Designing a minibinder against a VanZ-like protein

The surface covered by this binder is a long, mostly hydrophobic stretch of helices and adjoining loops, with a few lysines among its aromatic and aliphatic side chains. It belongs to the target, a VanZ-like domain-containing protein from a Bacteroidota bacterium. The binder has 63 residues and two helices. All structures and binding effects described here are computed, and none has been measured.

Target sequence: MNKGLNYTILSFVKSNYKSLAWAGIILFLSIFHIKTPNSVKEIIIPHFDKIVHLGLYTILSFLLLFENKKSNPIYIRLLFAIFYGILMELFQHFFTNYRSMEIFDIVANTCGVFFGYFLFYLLQNKLKL

Starting binder: SKKVYKIIDKLFFNLFFLFLNFYLLQIAAQEDGKEVEKILKKLKKLMKKTFKLIKELIKEYFQ

Predicted starting complex, target first:
């Protein structure tokens, strides 16, 4: 019973370790509040946090598709990435008392997912991933 | 295609450490300017490696 389940879990982790590690980074950053000191703010452009959200989910989406088995449909991994972005914003809400500012974070996350898909599509067609 | 997989592996680890060092930068900037300088030096190095790897991937794409 549990021996077959353990092999399945180990196989899944080995096949998806980059995606899982990156999802873990996103979870860690969503939970731990980061104060931006004034000295760092002088070198950071406005809306940098939206660029970070976009970049994190671009990489997550790309890795999810890169590690996807070719027999499995791509849309499941894309939907997972989108819902993961929504879930992470909800968790961030639980650790802060922000109200409506999170909608633009969700938009940035989702745009990142589609951009990661676009990059994977380009590389898949040319480089035979 | 083994070359492309190697490039993607290196990009993954570089990006992983880039984000970790950016997080450490924000912590260190609250306390010590010398630690900030060390972390900025690491970030510059990681950024340079990341752009080099992206250039290699682009080269493979157009080859």
């Amino acid at each position: 019973m549990n021996k077959g389940l353990n092999y399945t879990i180990l196989s899944f982790v080995k096949s998806n370790y980059k995606s899982l590690a990156w999802a873990g980074i996103i979870l860690f950053l969503s939970i731990f509040h980061i104060k931006t000191p004034n000295s760092v703010k002088e070198i950071i452009i406005p809306h940098f946090d939206k660029i970070v959200h976009l970049g994190l989910y671009t990489i997550l989406s790309f890795l999810l598709l890169f590690e996807n088995k070719k027999s499995n449909p791509i849309y499941i991994r894309l939907l997972f990435a989108i819902f993961y972005g929504i879930l992470m914003e909800l968790f961030q809400h639980f650790f802060t008392n922000y109200r409506s500012m999170e909608i633009f974070d969700i938009v940035a996350n989702t745009c990142g997912v589609f951009f990661g898909y676009f990059l994977f599509y380009l590389l898949q067609n040319k480089l035979k991933l | 295609s083994k070359k492309v997989y190697k490039i993607i592996d290196k990009l993954f680890f570089n990006l992983f450490f880039l984000f970790l060092n950016f997080y450490l930068l924000q912590i260190a900037a609250q306390e010590d300017g010398k630690e900030v300088e060390k972390i900025l030096k690491k970030l510059k190095k990681l950024m340079k490696k990341t752009f080099k790897l992206i250039k290699e991937l682009i080269k493979e794409y157009f080859q």

Each round makes substitutions in the reference, meaning the best binder so far.

1. Is the Q26L, Y61L variant predicted to bind the target less or more avidly than the starting design? Prediction: less avidly. In the reference, Gln26 on helix 1 rests against target Ile34, and Tyr61 on helix 2 meets target Leu122 and Lys126. The variant cannot be placed reliably, so its contacts are unknown. Losing the aromatic ring may matter, but this round does not separate the substitutions. Neither is kept.

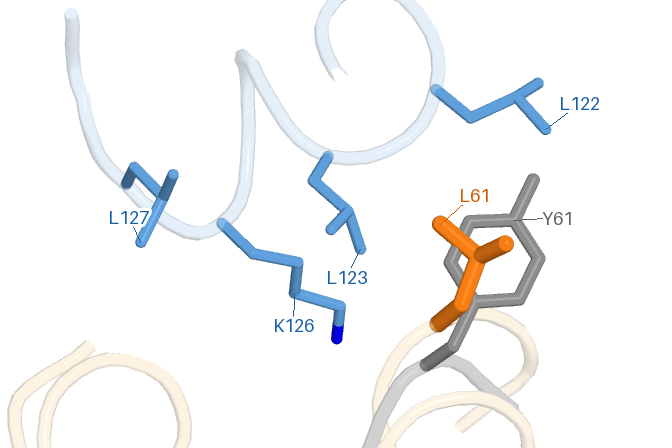
Y61L beside target Leu122 and Lys126, with the old side chain gray, the new one orange and target residues blue. Dashes in these pictures mark polar contacts in a single prediction; a bond that most other predictions lack is treated as absent in the text.

2. Does the F12Y, F19Y variant show enhanced predicted affinity over the reference? Prediction: yes, greatly enhanced. On binder helix 1, Phe12 contacts target Lys18, Trp22 and Leu63; Tyr12 gives up Trp22 but adds a hydrogen bond to the Lys18 backbone. Binder Tyr19 keeps the phenylalanine's contacts with target Trp22 and Leu56, reaches Val52, and hydrogen-bonds to the backbone of Val52 and Leu56. Binder Tyr23 also gains a bond to the backbone of target Phe32. Tyrosine probably suits this surface because its ring covers nonpolar side chains while its hydroxyl finds backbone partners. The pair shares the credit and enters the reference.

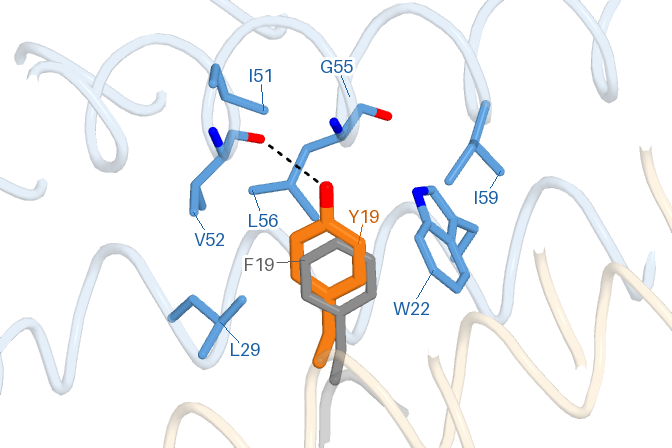
F19Y among target Trp22, Val52 and Leu56.

3. Should we expect the L15M, A29H variant to bind worse than the reference? Prediction: yes, worse. Binder Met15 contacts target Ile59 just as leucine does. Binder His29 retains alanine's contact with target Pro37 and adds a hydrogen bond to Ser39, while binder Gln30 loses its own contact with that proline. Histidine may crowd this loop, and a new hydrogen bond does not guarantee a better design. The reference stands.

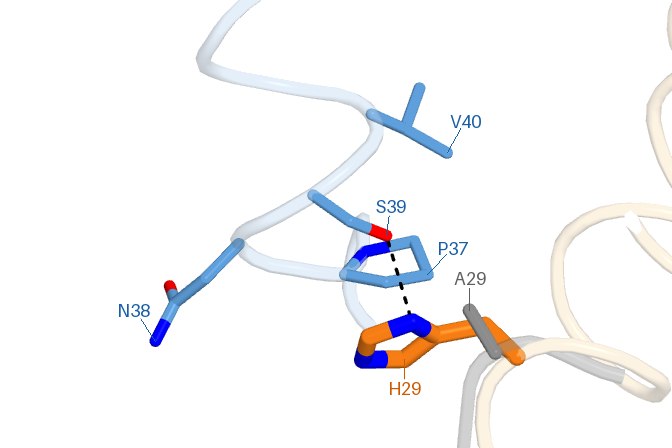
A29H near target Pro37 and Ser39.

4. Quick check on I8T with L15K: predicted gain, loss, or wash? Prediction: a large loss. Binder Ile8 lies against target Phe62 and Phe66, and binder Leu15 against target Ile59. No dependable arrangement emerges for the variant. A hydroxyl and a charge are probably costly to bury against these oily patches, though their separate effects are unknown. Both are dropped.

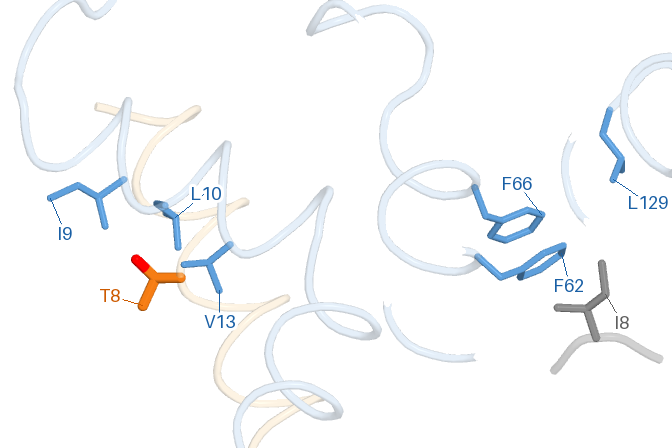
I8T overlaid on the earlier design's pose, near target Phe62 and Phe66.

5. Is the V4N, Q26V variant expected to bind less or more avidly than the reference? Prediction: far less avidly. Binder Asn4 keeps valine's contact with target Leu127 and adds a bond to its backbone. Binder Val26 retains target Ile34 but lacks glutamine's contact with Pro37 and hydrogen bond to Thr36. Binder Tyr19 and Tyr23 also lose their bonds to the target backbone, suggesting that helix 1 sits differently. Neither substitution is retained.

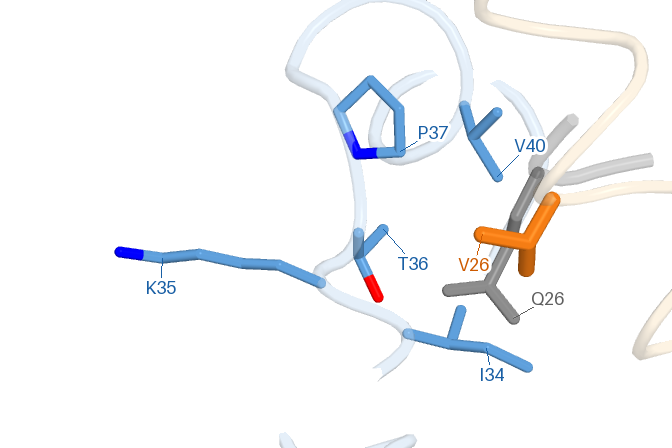
Q26V beside target Ile34, Thr36 and Pro37.

6. Does Q26W with I27L enhance modelled affinity over the reference? Prediction: no, it is greatly diminished. Binder Gln26 fits against the target loop at Ile34, Thr36 and Pro37, while binder Ile27 only grazes target Ile34. The variant's position is too uncertain to assign contacts. Tryptophan may be too bulky for this loop, although I27L could contribute. The reference is unchanged.

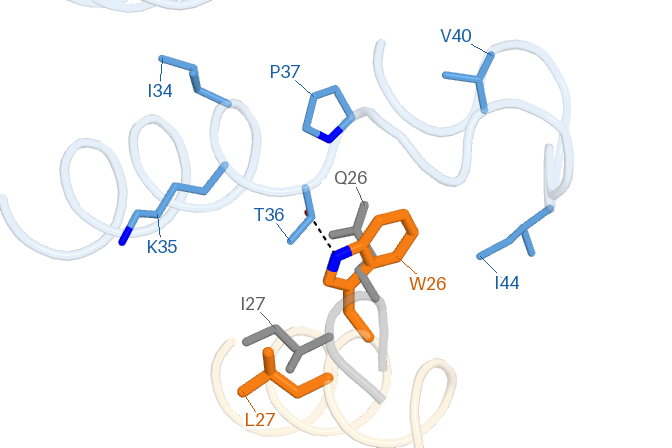
Q26W and I27L by target Ile34, Thr36 and Pro37.

7. Should the F22Y, L25F variant be expected to bind worse than the reference? Prediction: no, it should bind better. Binder Tyr22 preserves phenylalanine's contact with target Phe48. One helical turn along, binder Phe25 touches both Val40 and Ile43 of the target, where leucine reaches only Val40. Wider hydrophobic coverage is a plausible explanation, but neither substitution is tested alone. Both are carried forward.

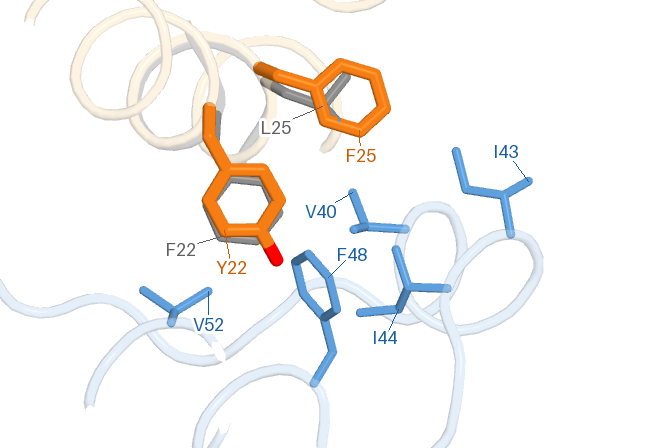
F22Y and L25F with target Val40, Ile43 and Phe48.

8. S1R with F16V: is that a computed gain, loss, or wash? Prediction: a large loss. At the binder's amino terminus, Arg1 skims target Leu127 much as serine does. Binder Val16 keeps phenylalanine's partners, target Trp22 and Ile25. Elsewhere, binder Tyr12 gains target Trp22 and binder Phe25 loses target Ile43. These modest shifts do not explain so large a drop. The variant is set aside.

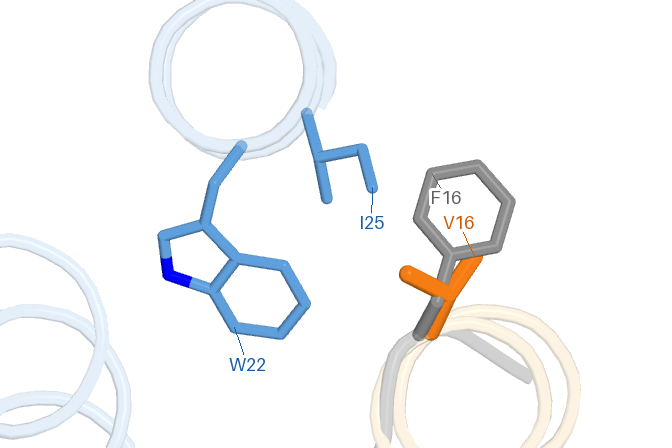
F16V beside target Trp22 and Ile25.

9. Is the A29R, L40I variant predicted to bind less or more avidly than the reference? Prediction: much less avidly. Binder Ala29 sits against target Pro37, whereas Arg29 only brushes Pro37 and Ser39. Binder position 40, on helix 2, has no lasting target contact in either form. Binder Tyr23 loses target Phe28 and its bond to the Phe32 backbone, and binder Phe25 loses target Ile43. The long arginine may unseat this end of helix 1. Neither change is kept.

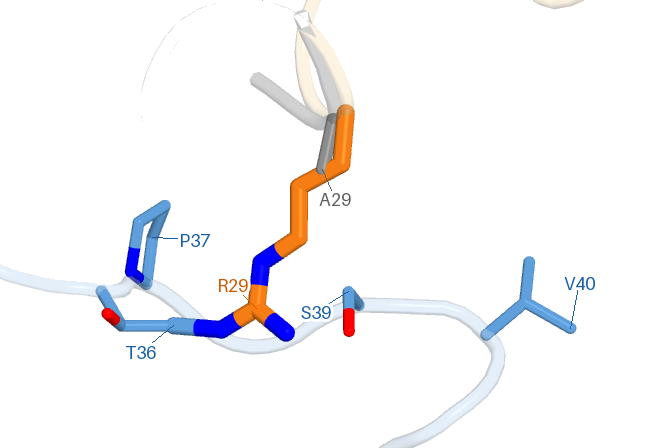
A29R near target Pro37 and Ser39.

10. Does the Q26L, K34E variant show enhanced predicted affinity? Prediction: no, comparable to the reference. Binder Leu26 only grazes target Ile34 and Pro37 and cannot make glutamine's bond to Thr36. Binder position 34, on helix 2, makes no steady contact with either charge. New packing of binder Tyr22 on target Val52 and binder Ile27 on target Ile34 may compensate. The Thr36 bond thus seems dispensable here, and Y61L becomes the likelier culprit in round 1, although the backgrounds differ. The reference stays.

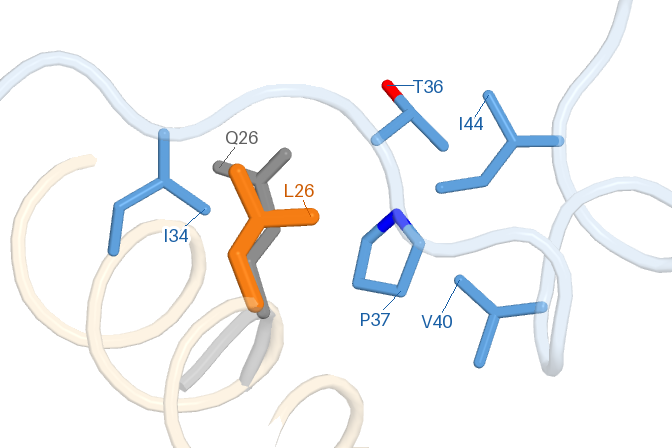
Q26L beside target Ile34, Thr36 and Pro37.

11. Should we expect I8S, Y23A and F25Y together to weaken binding? Prediction: yes, far worse than the reference. Binder Ile8 contacts target Phe62, Phe66 and Leu129; binder Tyr23 covers target Phe28, Leu29, Phe32 and Ile34; and binder Phe25 meets target Val40 and Ile43. The variant has no trustworthy placement. Serine and alanine probably strip too much nonpolar surface from helix 1, while the effect of F25Y is unresolved. All are discarded.

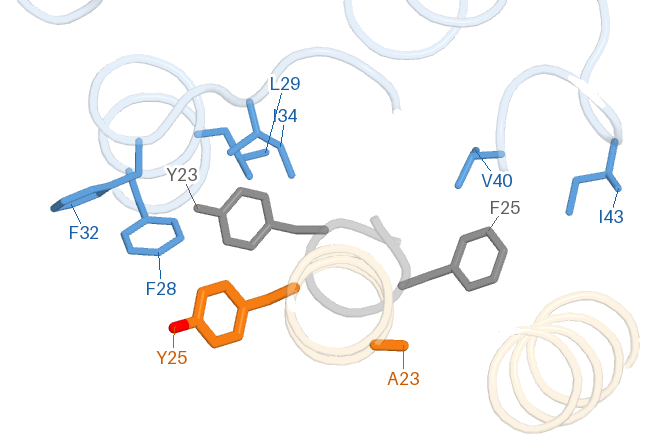
Y23A and F25Y overlaid on the earlier design's pose, near target Phe28, Phe32, Val40 and Ile43.

12. Quick check on I8L with D9E: modelled gain, loss, or wash? Prediction: a wash. Binder Leu8 keeps target Phe62 but gives up Phe66 and Leu129. Binder Asp9 forms a salt bridge with target Lys18, whereas the longer Glu9 finds no steady partner. The lost contacts do not account for the even result, though it suggests that position 8 tolerates another hydrophobic side chain. The reference retains Ile8 and Asp9.

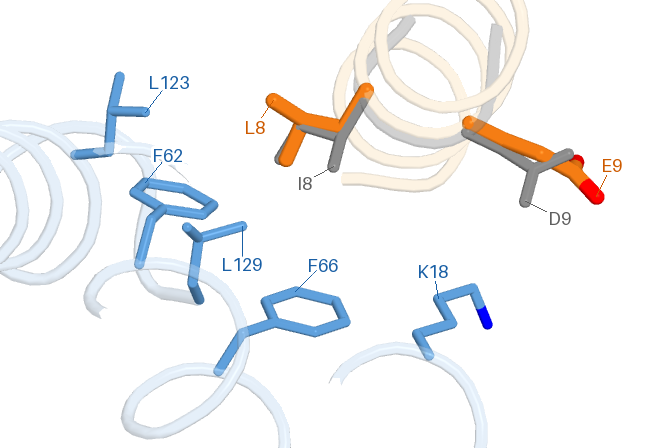
I8L and D9E with target Lys18, Phe62 and Phe66.

13. Is the F16V, V36A, F62N variant expected to bind less or more avidly than the reference? Prediction: more avidly. Binder Val16 again preserves the contacts with target Trp22 and Ile25. On binder helix 2, neither Val36 nor Ala36 steadily touches the target, and Asn62 just reaches target Lys126 where phenylalanine has no stable contact. The contacts offer little explanation. Since F16V also appears in the losing round 8, the accompanying substitutions probably decide the difference. All three enter the reference.

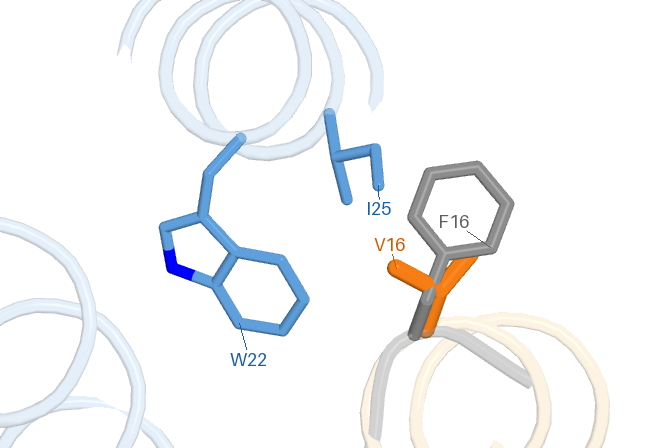
F16V with target Trp22 and Ile25.

14. Do Y5A, Y23M and N62D enhance computed affinity over the reference? Prediction: no, it is sharply diminished. Binder Ala5 loses tyrosine's contacts with target Phe66 and Leu129. Binder Met23 keeps target Phe28, Leu29 and Ile34, but loses both packing and hydrogen bonding at Phe32. Binder Asp62 gives up a glancing contact with target Lys126. Removing the two tyrosines probably outweighs the contacts gained elsewhere. None is carried forward.

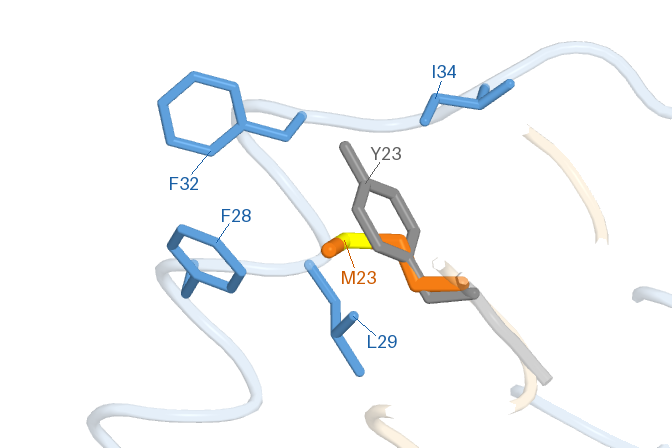
Y23M among target Phe28, Leu29, Phe32 and Ile34.

15. Should the L15A, I27V variant be expected to bind worse? Prediction: no, about the same as the reference. Binder Ala15 exchanges leucine's contact with target Ile59 for one with Trp22, and binder Val27 skims target Ile34 as isoleucine does. Binder Tyr5 gains a bond to the backbone of target Leu129. Both substituted sites seem to accept smaller nonpolar residues, but the reference is not replaced.

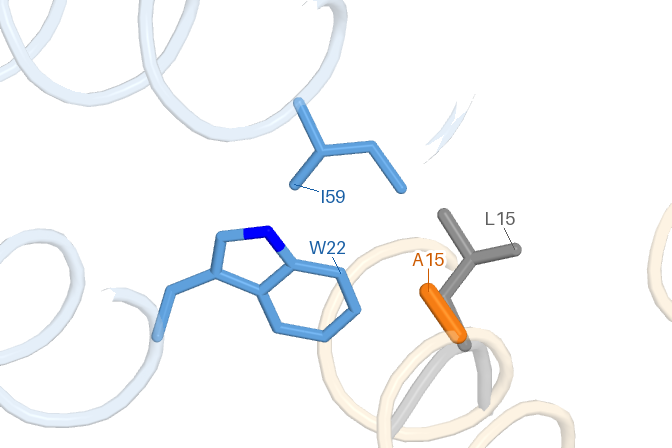
L15A near target Trp22 and Ile59.

16. D9S, Y12R and Y61A together: predicted gain, loss, or wash? Prediction: a large loss. In the reference, binder Asp9 and Tyr12 both engage target Lys18, while binder Tyr61 lies against target Leu122 and Lys126. The variant's contacts cannot be modelled with confidence. Removing an acid and adding arginine near Lys18 may cause repulsion, and alanine cannot supply a ring's packing. The reference holds.

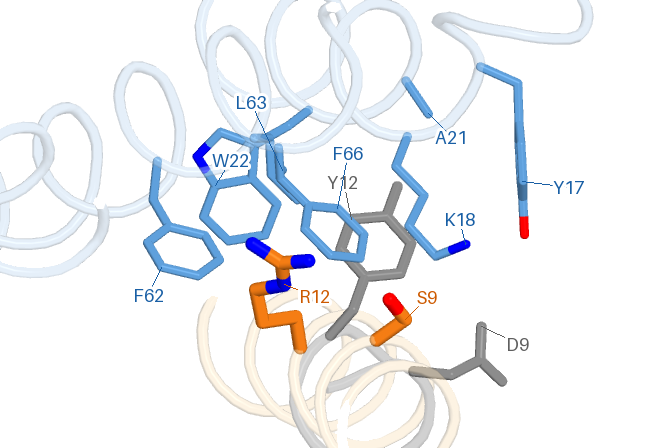
Y12R and D9S overlaid on the earlier design's pose, near target Lys18, Trp22 and Leu63.

17. Is the A29S, Y61W variant predicted to bind less or more avidly than the reference? Prediction: far less avidly. Binder Ser29 settles against target Val40, which alanine only brushes. Binder Trp61 adds target Leu123 to Leu122 and Lys126, but the backbone hydrogen bond with Lys126 disappears. Binder Phe25 and Gln26 lose target Ile43 and Pro37, respectively, while other contacts form. The larger residues may shift the fit, though this mixed picture leaves the cause unclear. Both are dropped.

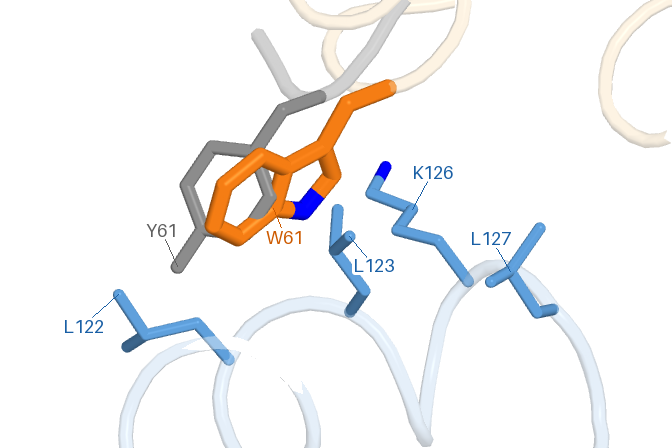
Y61W beside target Leu122, Leu123 and Lys126.

18. Does the Y22R, E60K variant show enhanced modelled affinity over the reference? Prediction: no, diminished. Binder Arg22 keeps tyrosine's contact with target Phe48 and adds Val52, while binder position 60 grazes target Leu127 in either form. Binder Phe25 and Gln26 again lose target Ile43 and Pro37. A charged group probably suits the nonpolar patch at Phe48 less well than a ring, although E60K may contribute. Neither is kept.

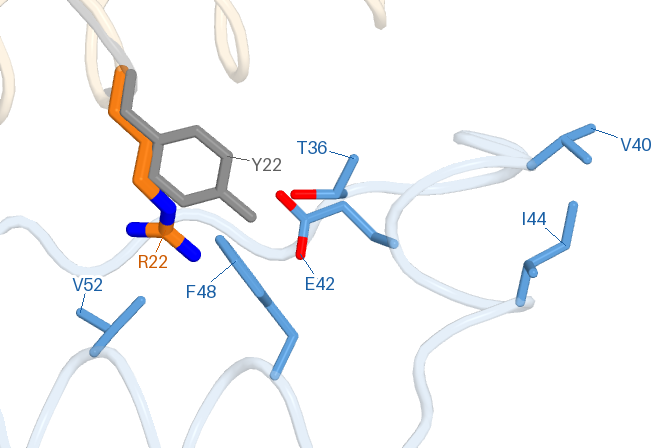
Y22R near target Phe48 and Val52.

The best design comes from round 13. It carries F12Y, F16V, F19Y, F22Y, L25F, V36A and F62N, has a confidently modelled interface, and is predicted to bind far better than the start.

Final binder: SKKVYKIIDKLYFNLVFLYLNYYLFQIAAQEDGKEAEKILKKLKKLMKKTFKLIKELIKEYNQ

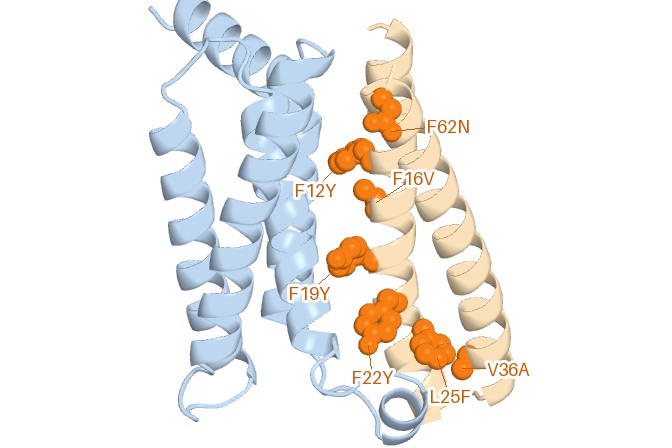
The final complex, with the target pale blue, the binder pale orange and side chains that differ from the start as orange spheres.

The predictions favor a binder whose first helix presents a long aromatic and hydrophobic face. At its center, binder Tyr12, Tyr19 and Tyr23 combine ring packing with hydrogen bonds to the target backbone. Rings at binder positions 22 and 25 cover target Phe48, Val40 and Ile43. At the other end, binder Tyr5 and a hydrophobic residue at position 8 cover target Phe62, Phe66 and Leu129, while Leu57 and Tyr61 on binder helix 2 meet target Leu122, Leu123 and Lys126.

Smaller nonpolar residues can serve at binder positions 15, 16 and 27 in some combinations, and position 26 accepts glutamine or, in one setting, leucine. The predictions disfavor polar residues at binder position 8, positive charges at 12, 15 or 22, valine or tryptophan at 26, enlargement of Ala29, and replacement of Tyr5, Tyr23 or Tyr61. Because every round combines substitutions, each of these preferences remains an inference.